# Fitting a nanobody to a helical site on a Bacteroidota RNA-binding protein

The site on this RNA-binding protein from Bacteroidota posed a problem of mixed chemistry. Its helices carry methionines, valines and leucines among lysines, arginines and glutamates, so a binder had to cover greasy surface without stranding the polar groups beside it. The binder was a 116-residue nanobody. All structures and outcomes here came from computational prediction, and none was tested experimentally.

Target sequence, possibly a single domain of the protein: MLNFIRVRRSNEQDIGEVLKDFFKAFKIDGKVNEIRIKEVWEEVMGKTMARYTSDVRLHNGQLKVFINSAPLKHELTYNKDVIIQRINEAFGEEIVNKLIIH

Starting nanobody: QVQLVESGGGLVQPRGSLRLSCAASGFTSRIPSISWYRQAPGKEREMVSTIFGWINFTNYSDSVKGRFTISRDNAKNTVYLHMNSLKPEDTAVYYCNADTSSNSPWGQGTQVTVSS

Predicted complex (target, then binder):
Amino acid sequence: MLNFIRVRRSNEQDIGEVLKDFFKAFKIDGKVNEIRIKEVWEEVMGKTMARYTSDVRLHNGQLKVFINSAPLKHELTYNKDVIIQRINEAFGEEIVNKLIIH
Amino acid sequence: QVQLVESGGGLVQPRGSLRLSCAASGFTSRIPSISWYRQAPGKEREMVSTIFGWINFTNYSDSVKGRFTISRDNAKNTVYLHMNSLKPEDTAVYYCNADTSSNSPWGQGTQVTVSS
């Protein structure tokens, strides 16, 4: 019974996720990820990169980053696949499928 | 949390050279970037140079551009600051720090003194 209660509390959060997963798949999880992207960008790229980044936007799997250093844009362009991989690792799922560097 | 230890400081004559080392406990390629900072007595700590762990990009403050070079040796988990053409105004305690999203604690640093 106590193990069931612990599993039940986890399942209560999972039940909330299950009952809401259908609706979260539409917009809510996407909106949470759009808010989290700024934290994830800094976590993956570090504080120094964040200082070069004027804006970060995530929409429909497209990650747009606005970089205020031309040499840095150049290097980021050659590393898009690694950046996408590390961002998705930080999310724990495949959220980003395209990186656009402005 | 990665621990970074600075070494290689010392007393050097003007126009001399010195190599500082920043040894990491762990895999430096997992750290997004490592920066050297310096703090002279009575002054704020300032950034000197940054190297990224997995992006080929380095940055230098205007005061050291052309004189200092930052590099890394992933096999030794070490970042170096090669300081050339040293000037008395380069006298400071030099620190390295991982530029993660969380605040990394500062080490003791390594003293560089350029004689006047």

Numbering runs sequentially along each chain and follows no antibody scheme. In the starting model, the binder's CDR2 laid F52, W54 and F57 against the target helices, CDR1 rested P32 on the target's V44 to G46, and CDR3 formed hydrogen bonds with the target's K47 and T48. Each trial was made on the best design so far and compared with it.

## 1. W54Y + I55T

These neighbouring CDR2 mutations made the modelled interface deteriorate sharply, and no reliable pose emerged. The binder's W54 had lain against the target's V44, M45, V82, I83 and R86, with I55 grazing the adjacent surface. Tyrosine and threonine are smaller and more polar than the residues they replaced and probably covered this largely hydrophobic patch poorly, though their effects could not be separated.

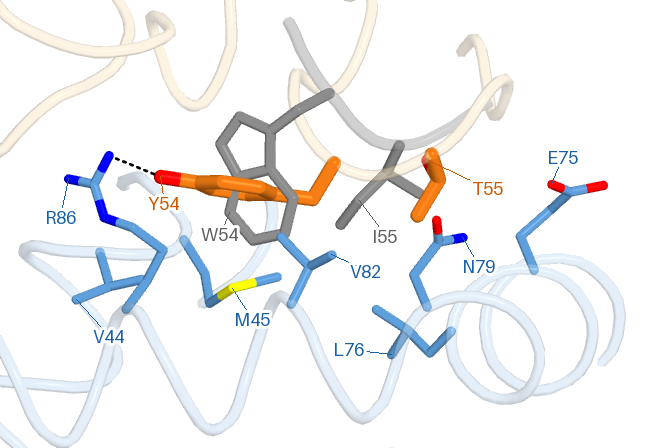
W54Y + I55T near target V44, M45, N79, V82 and R86, with old side chains gray, new ones orange and target residues blue. Dashes in these pictures mark polar contacts in a single prediction; only those that persist from model to model count as bonds in the text.

## 2. D99N

With D99N in CDR3, the modelled interface deteriorated severely. The aspartate had hydrogen-bonded to the target's T48 and, backbone to backbone, to K47. The variant had no dependable pose. Asparagine keeps the shape but loses the charge and turns an acceptor into a donor, which may have undone this particular attachment.

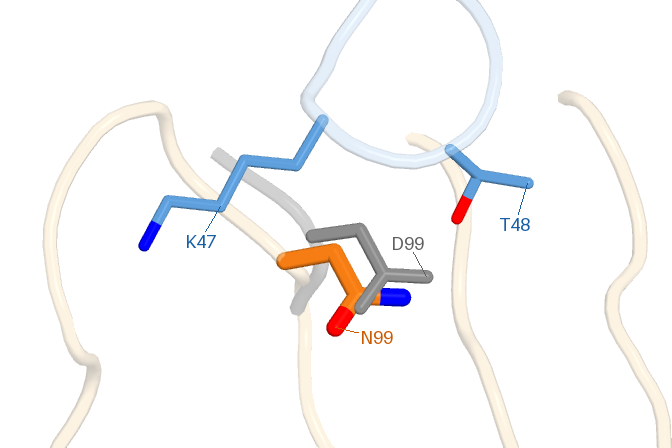
D99N laid onto the earlier design's pose, beside target K47 and T48.

## 3. S33N

S33N in CDR1 left the modelled interface about level, and it was not kept. The serine had only brushed the target's T48, whereas asparagine reached the backbone of M45 with a hydrogen bond. The binder's T50 also gained a bond to T48, but its P32 lifted off the target's V44, M45 and G46. The polar gains and lost packing seem to have cancelled.

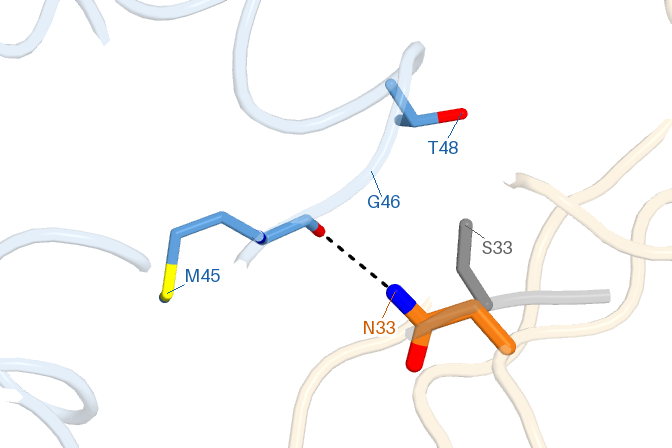
S33N with target M45, G46 and T48.

## 4. P32E

The modelled interface was essentially unchanged by P32E in CDR1. Glutamate kept the proline's contact with the target's M45, gave up V44 and G46, and formed a salt bridge with R86. The binder's S33 gained a hydrogen bond to target T48, while its T50 and W54 each lost some packing. An exposed ion pair competes with water, which may be why it brought no net benefit. Proline stayed.

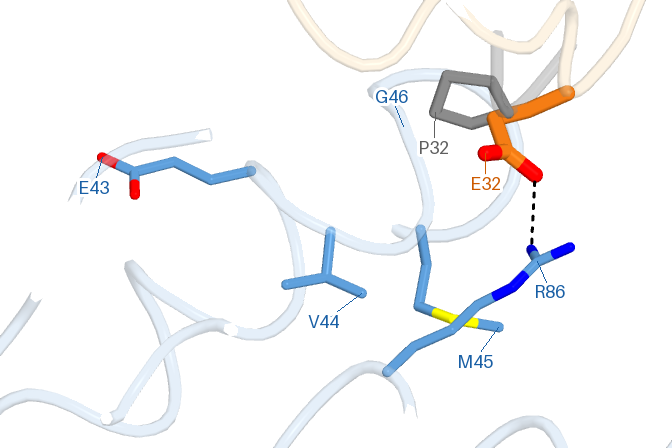
P32E beside target V44, M45, G46 and R86.

## 5. D99G

Glycine at CDR3 position 99 caused a large deterioration in the modelled interface. The aspartate's bonds to the target's K47 and T48 gave way to no trustworthy pose at all. Glycine can still make backbone hydrogen bonds, but it has no side chain to contribute and may have left the loop too mobile.

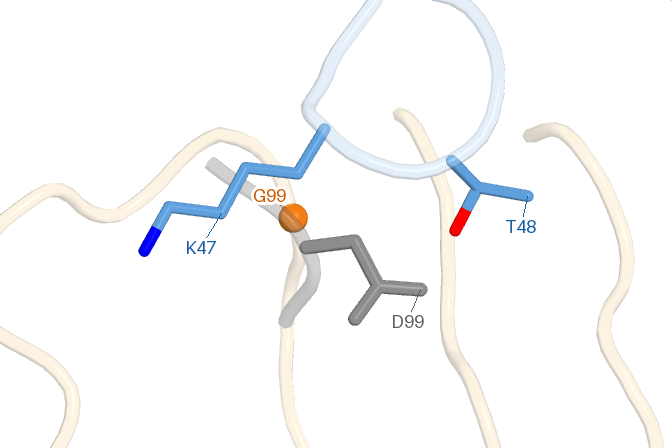
D99G placed on the earlier design's pose, with target K47 and T48.

## 6. P32L

P32L improved the modelled interface and became the best design so far. Of the proline's target partners V44, M45 and G46, leucine retained only M45. The binder's S33 gained a hydrogen bond to target T48, its T50 stopped packing there, and its W54 exchanged target V44 and V82 for N79. Much of this had also happened with glutamate, so the advantage may have come from setting a nonpolar side chain against methionine.

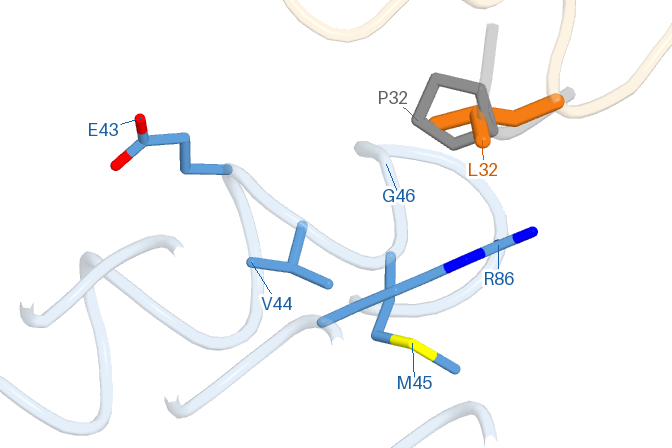
P32L near target V44, M45, G46 and R86.

## 7. S101G + N103S

Together, these CDR3 mutations improved the modelled interface again, and both were carried forward. In the P32L design, the binder's S101 had just reached the target's E43. Glycine there lightly touched E42, E43, G46 and K47, while binder position 103 had no lasting contact before or after. Smaller residues may have let the loop settle closer, but neither mutation could be credited alone.

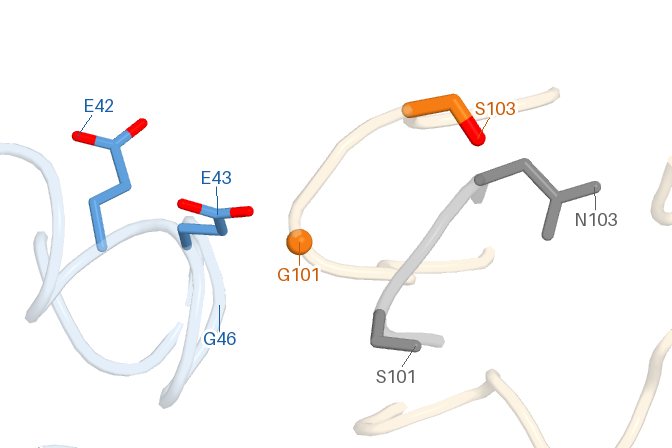
S101G + N103S with target E42, E43 and G46.

## 8. D99N

Tried with the altered CDR1 and CDR3, D99N made the modelled interface deteriorate drastically. The aspartate had by now packed against the target's G46 and K47, bonding to the backbone of K47 and T48 as well as to the T48 side chain. A carboxylate is well suited to such a cluster of donors. The amide apparently could not take over that role, and no credible pose was found.

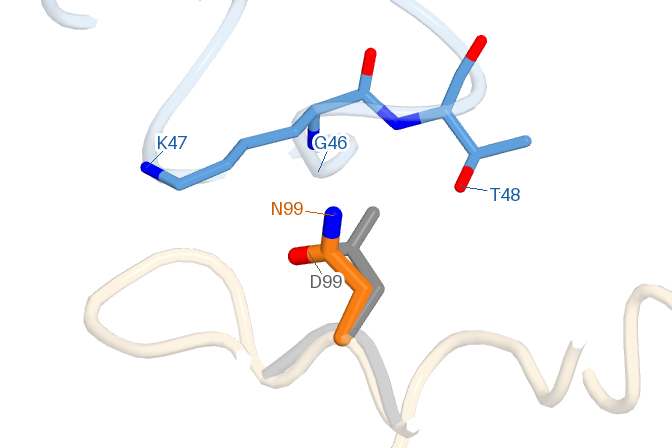
D99N superimposed on the earlier design's pose, near target G46, K47 and T48.

## 9. G53S

An improvement in the modelled interface followed G53S in CDR2, and the mutation was kept. Neither glycine nor serine held a consistent contact with the target, so the contacts did not explain it. Sitting between the binder's F52 and W54, a small residue less flexible than glycine may have steadied the loop that presents both rings.

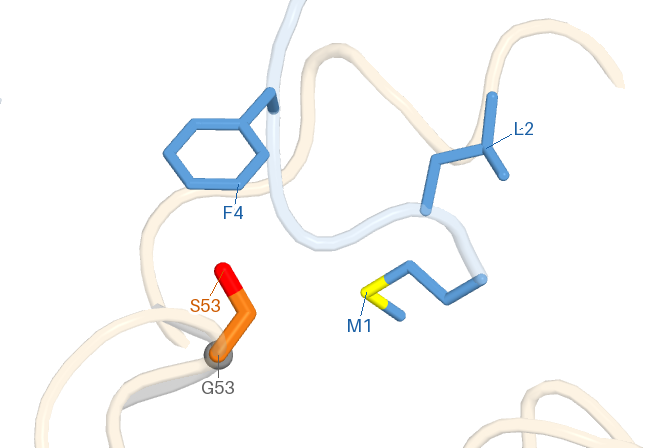
G53S with target M1, L2 and F4.

## 10. S33T + W54V

The modelled interface deteriorated greatly under this pair of CDR1 and CDR2 mutations. At binder position 33, a hydrogen bond to the target's T48 became simple packing. The binder's W54 had spanned target M45, L76, N79, I83 and R86, whereas valine only skimmed N79, V82 and R86. Valine is hydrophobic but probably too short to replace an indole, although the lost hydrogen bond may also have mattered.

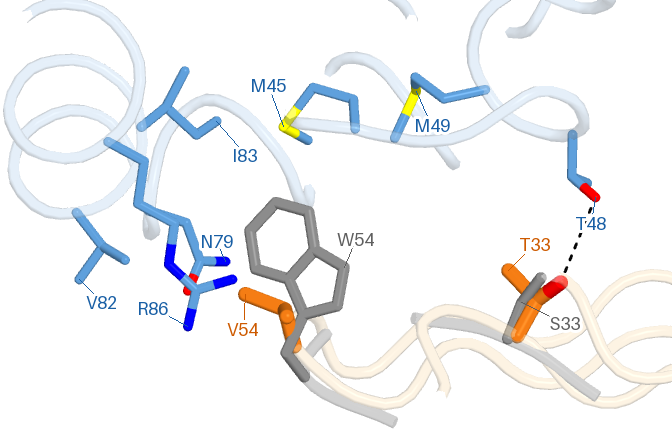
S33T + W54V facing target M45, T48, N79, V82, I83 and R86.

## 11. S53D

Aspartate at CDR2 position 53 made the modelled interface deteriorate. Like serine, it had no sustained target contact. The one new feature was that the binder's R30 came close to the target's R86, pairing two positive charges. That was at most a partial explanation, and the added charge may simply have suited the loop less well than a neutral hydroxyl.

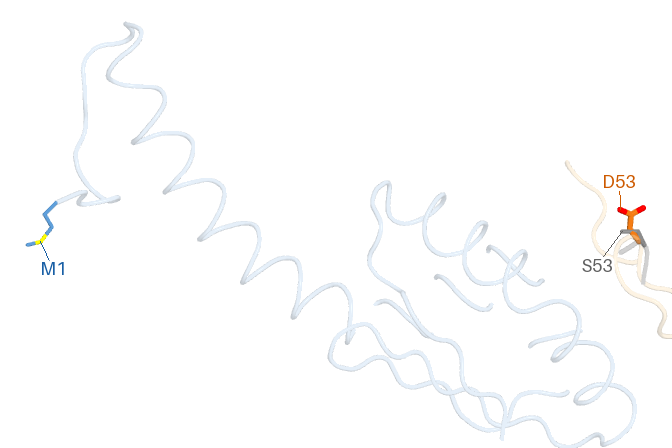
S53D with target M1.

## 12. I55Q + F57Y

These two CDR2 mutations brought a steep deterioration in the modelled interface, leaving no convincing pose. The binder's I55 had rested on the target's N79, and its F57 on Y52, P71 and L72. Both replacements added polar groups where hydrocarbon had served, and burying these without partners would be costly. Either or both could have been responsible.

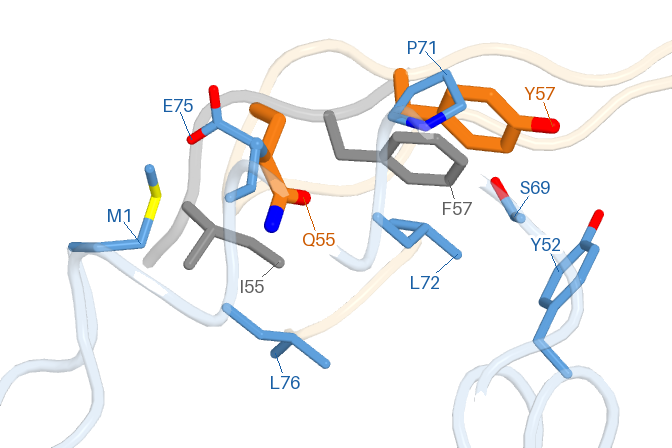
I55Q + F57Y near target Y52, P71, L72, E75 and L76.

## 13. I55Y

With I55Y alone, the modelled interface deteriorated by a wide margin. Tyrosine extended the isoleucine's contact with target N79 to M45, M49 and L76, and the binder's N56 gained a backbone hydrogen bond to target E75. However, the binder's W54 lost its hold on M45, L76 and I83. The new ring appeared to compete with the tryptophan for the same surface.

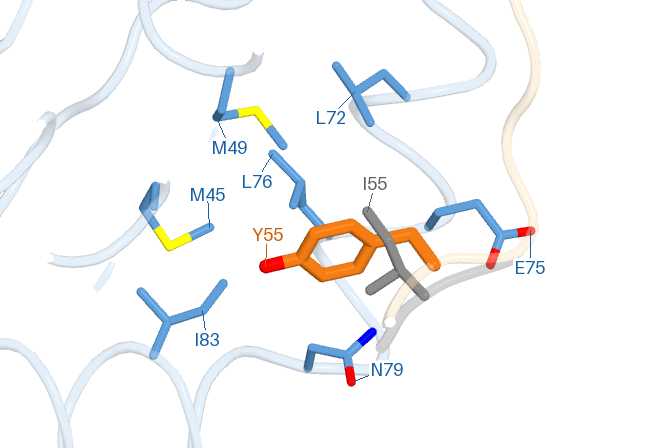
I55Y among target M45, M49, L76, N79 and I83.

## 14. S29G + L32F

This CDR1 pair led the modelled interface to deteriorate. Binder position 29 stayed clear of the target in both forms. Phenylalanine covered the target's V44, M45 and G46, where leucine had met only M45, but the binder's W54 slipped off target L76. The ring's bulk may have nudged the tryptophan, or glycine may have loosened CDR1.

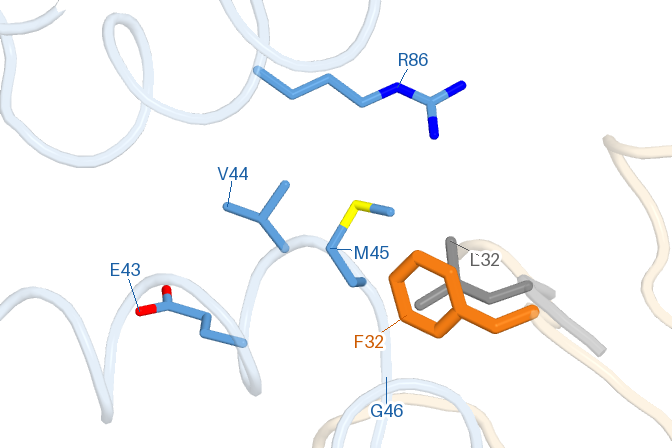
L32F beside target V44, M45 and G46.

## 15. D99Q

The modelled interface deteriorated heavily when glutamine took CDR3 position 99. It kept the aspartate's packing and backbone bond at the target's K47 but lost G46 and T48. The binder's S33 also lost its hydrogen bond to T48. The longer side chain seemed a poor fit for the close polar contacts available here.

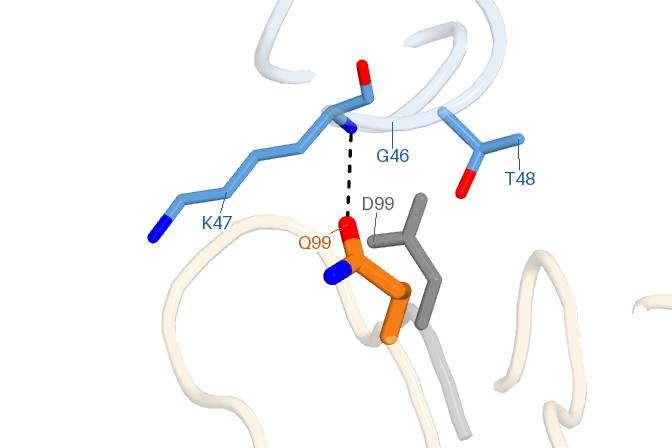
D99Q with target G46, K47 and T48.

## 16. I55F

I55F in CDR2 made the modelled interface deteriorate, though less than tyrosine had. The ring spread from the target's N79 onto M45, M49, E75 and L76, and the binder's N56 again bonded to E75. Meanwhile the binder's W54 let go of target L76, N79 and I83. Both aromatics thus appeared to crowd the tryptophan, with tyrosine's hydroxyl perhaps adding a further cost.

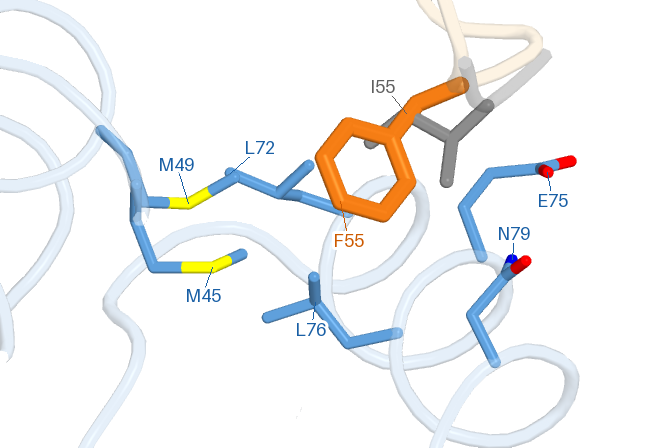
I55F among target M45, M49, E75, L76 and N79.

## 17. T28I + L32A

A large deterioration in the modelled interface came with these CDR1 mutations. Binder position 28 remained off the target, and alanine still touched the target's M45 as leucine had. Yet the binder's S33 lost its bond to target T48, and its W54 moved from target L76 and N79 towards V44, while its I55 picked up L76. This partly reversed the changes seen with P32L, suggesting that leucine's size helped seat the binder, although T28I could have contributed.

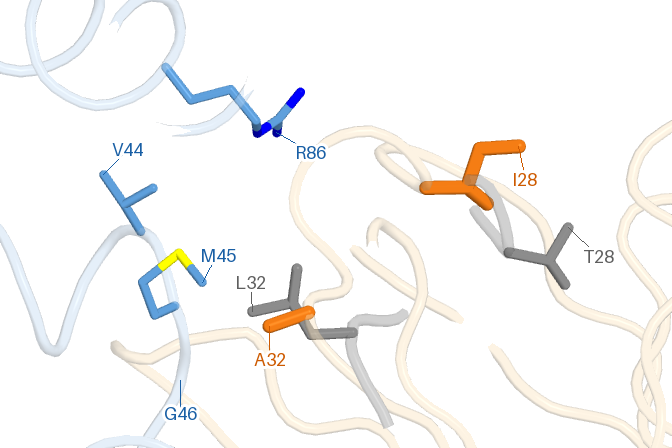
T28I + L32A with target V44, M45, G46 and R86.

## 18. D99N

On the design that now carried G53S, D99N improved the modelled interface and was kept. The pose shifted. Asparagine left the aspartate's target partners G46, K47 and T48 and hydrogen-bonded to the backbone of V44 and M45, where an amide can donate to carbonyls as a carboxylate cannot. The binder's L32 left target M45, and its S33 lost the bond to T48. Its R30 packed against target R86 and gained a backbone hydrogen bond with it, despite their like charges.

Only G53S distinguished this variant from that of trial 8. The serine may have made the new pose accessible, but the contacts did not show how.

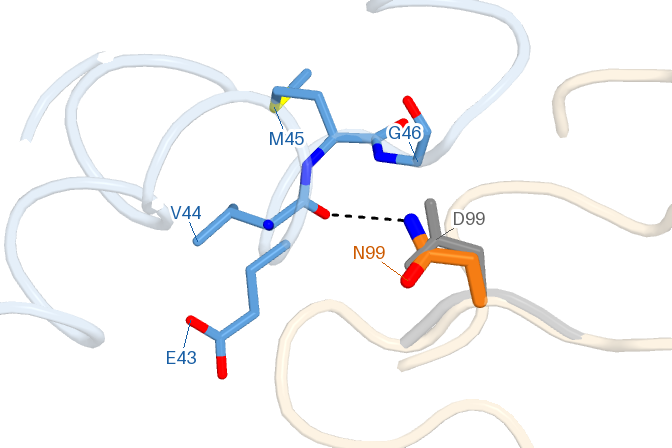
D99N near target V44, M45 and G46, with the old binder laid onto the new pose.

## 19. R30S

R30S in CDR1 made the modelled interface deteriorate profoundly, and no firm pose remained. Besides its packing and backbone hydrogen bond at the target's R86, the arginine had formed a salt bridge with E89. Serine has neither the reach nor the charge for that role. The arginine's contacts apparently outweighed any repulsion from R86, and it was retained.

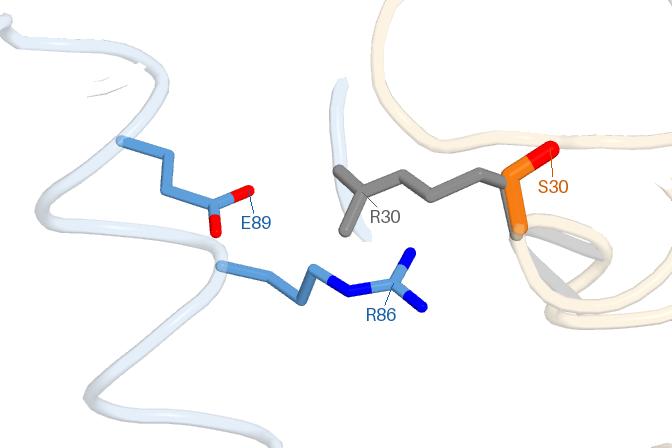
R30S laid onto the earlier design's pose, beside target R86 and E89.

## The resulting design

The best design overall came from trial 18 and carried P32L + G53S + D99N + S101G + N103S. Its modelled interface was greatly improved over the start and was predicted with confidence.

Final nanobody: QVQLVESGGGLVQPRGSLRLSCAASGFTSRILSISWYRQAPGKEREMVSTIFSWINFTNYSDSVKGRFTISRDNAKNTVYLHMNSLKPEDTAVYYCNANTGSSSPWGQGTQVTVSS

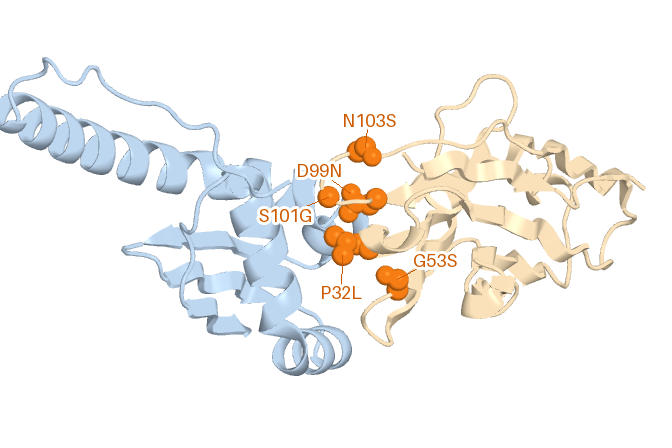
The whole final complex, with the target pale blue, the binder pale orange and side chains that differ from the start as orange spheres.

## What the predictions favored at this site

The predictions favored a hydrophobic core from CDR2. The binder's W54 covered target M45, L76, N79, V82 and I83, its F52 met T48 and M49, and its F57 met Y52, P71 and L72. Smaller residues at 54 and more polar ones at 55 and 57 fared badly, though always in paired mutations. Isoleucine suited position 55, where aromatics gained contacts at the tryptophan's expense. Position 53 did better with serine than with glycine or aspartate, despite lying off the interface.

Around that core, the final model favored closely matched polar groups. The binder's T50, N56 and N59 hydrogen-bonded to target T48, E75 and Y52 respectively. Binder position 30 called for a long, positive side chain reaching target E89. Position 32 did best with a mid-sized aliphatic residue, leucine, which ended up against target R86.

Binder position 99 needed a short polar side chain chosen for the pose: aspartate facing target K47 and T48, or, with S53 present, asparagine facing the V44 and M45 backbone. Glycine and glutamine were disfavored where tried, while the small G101 and S103 further along CDR3 helped as a pair. Above all, the predictions argued against adding contacts that unseated the binder's W54.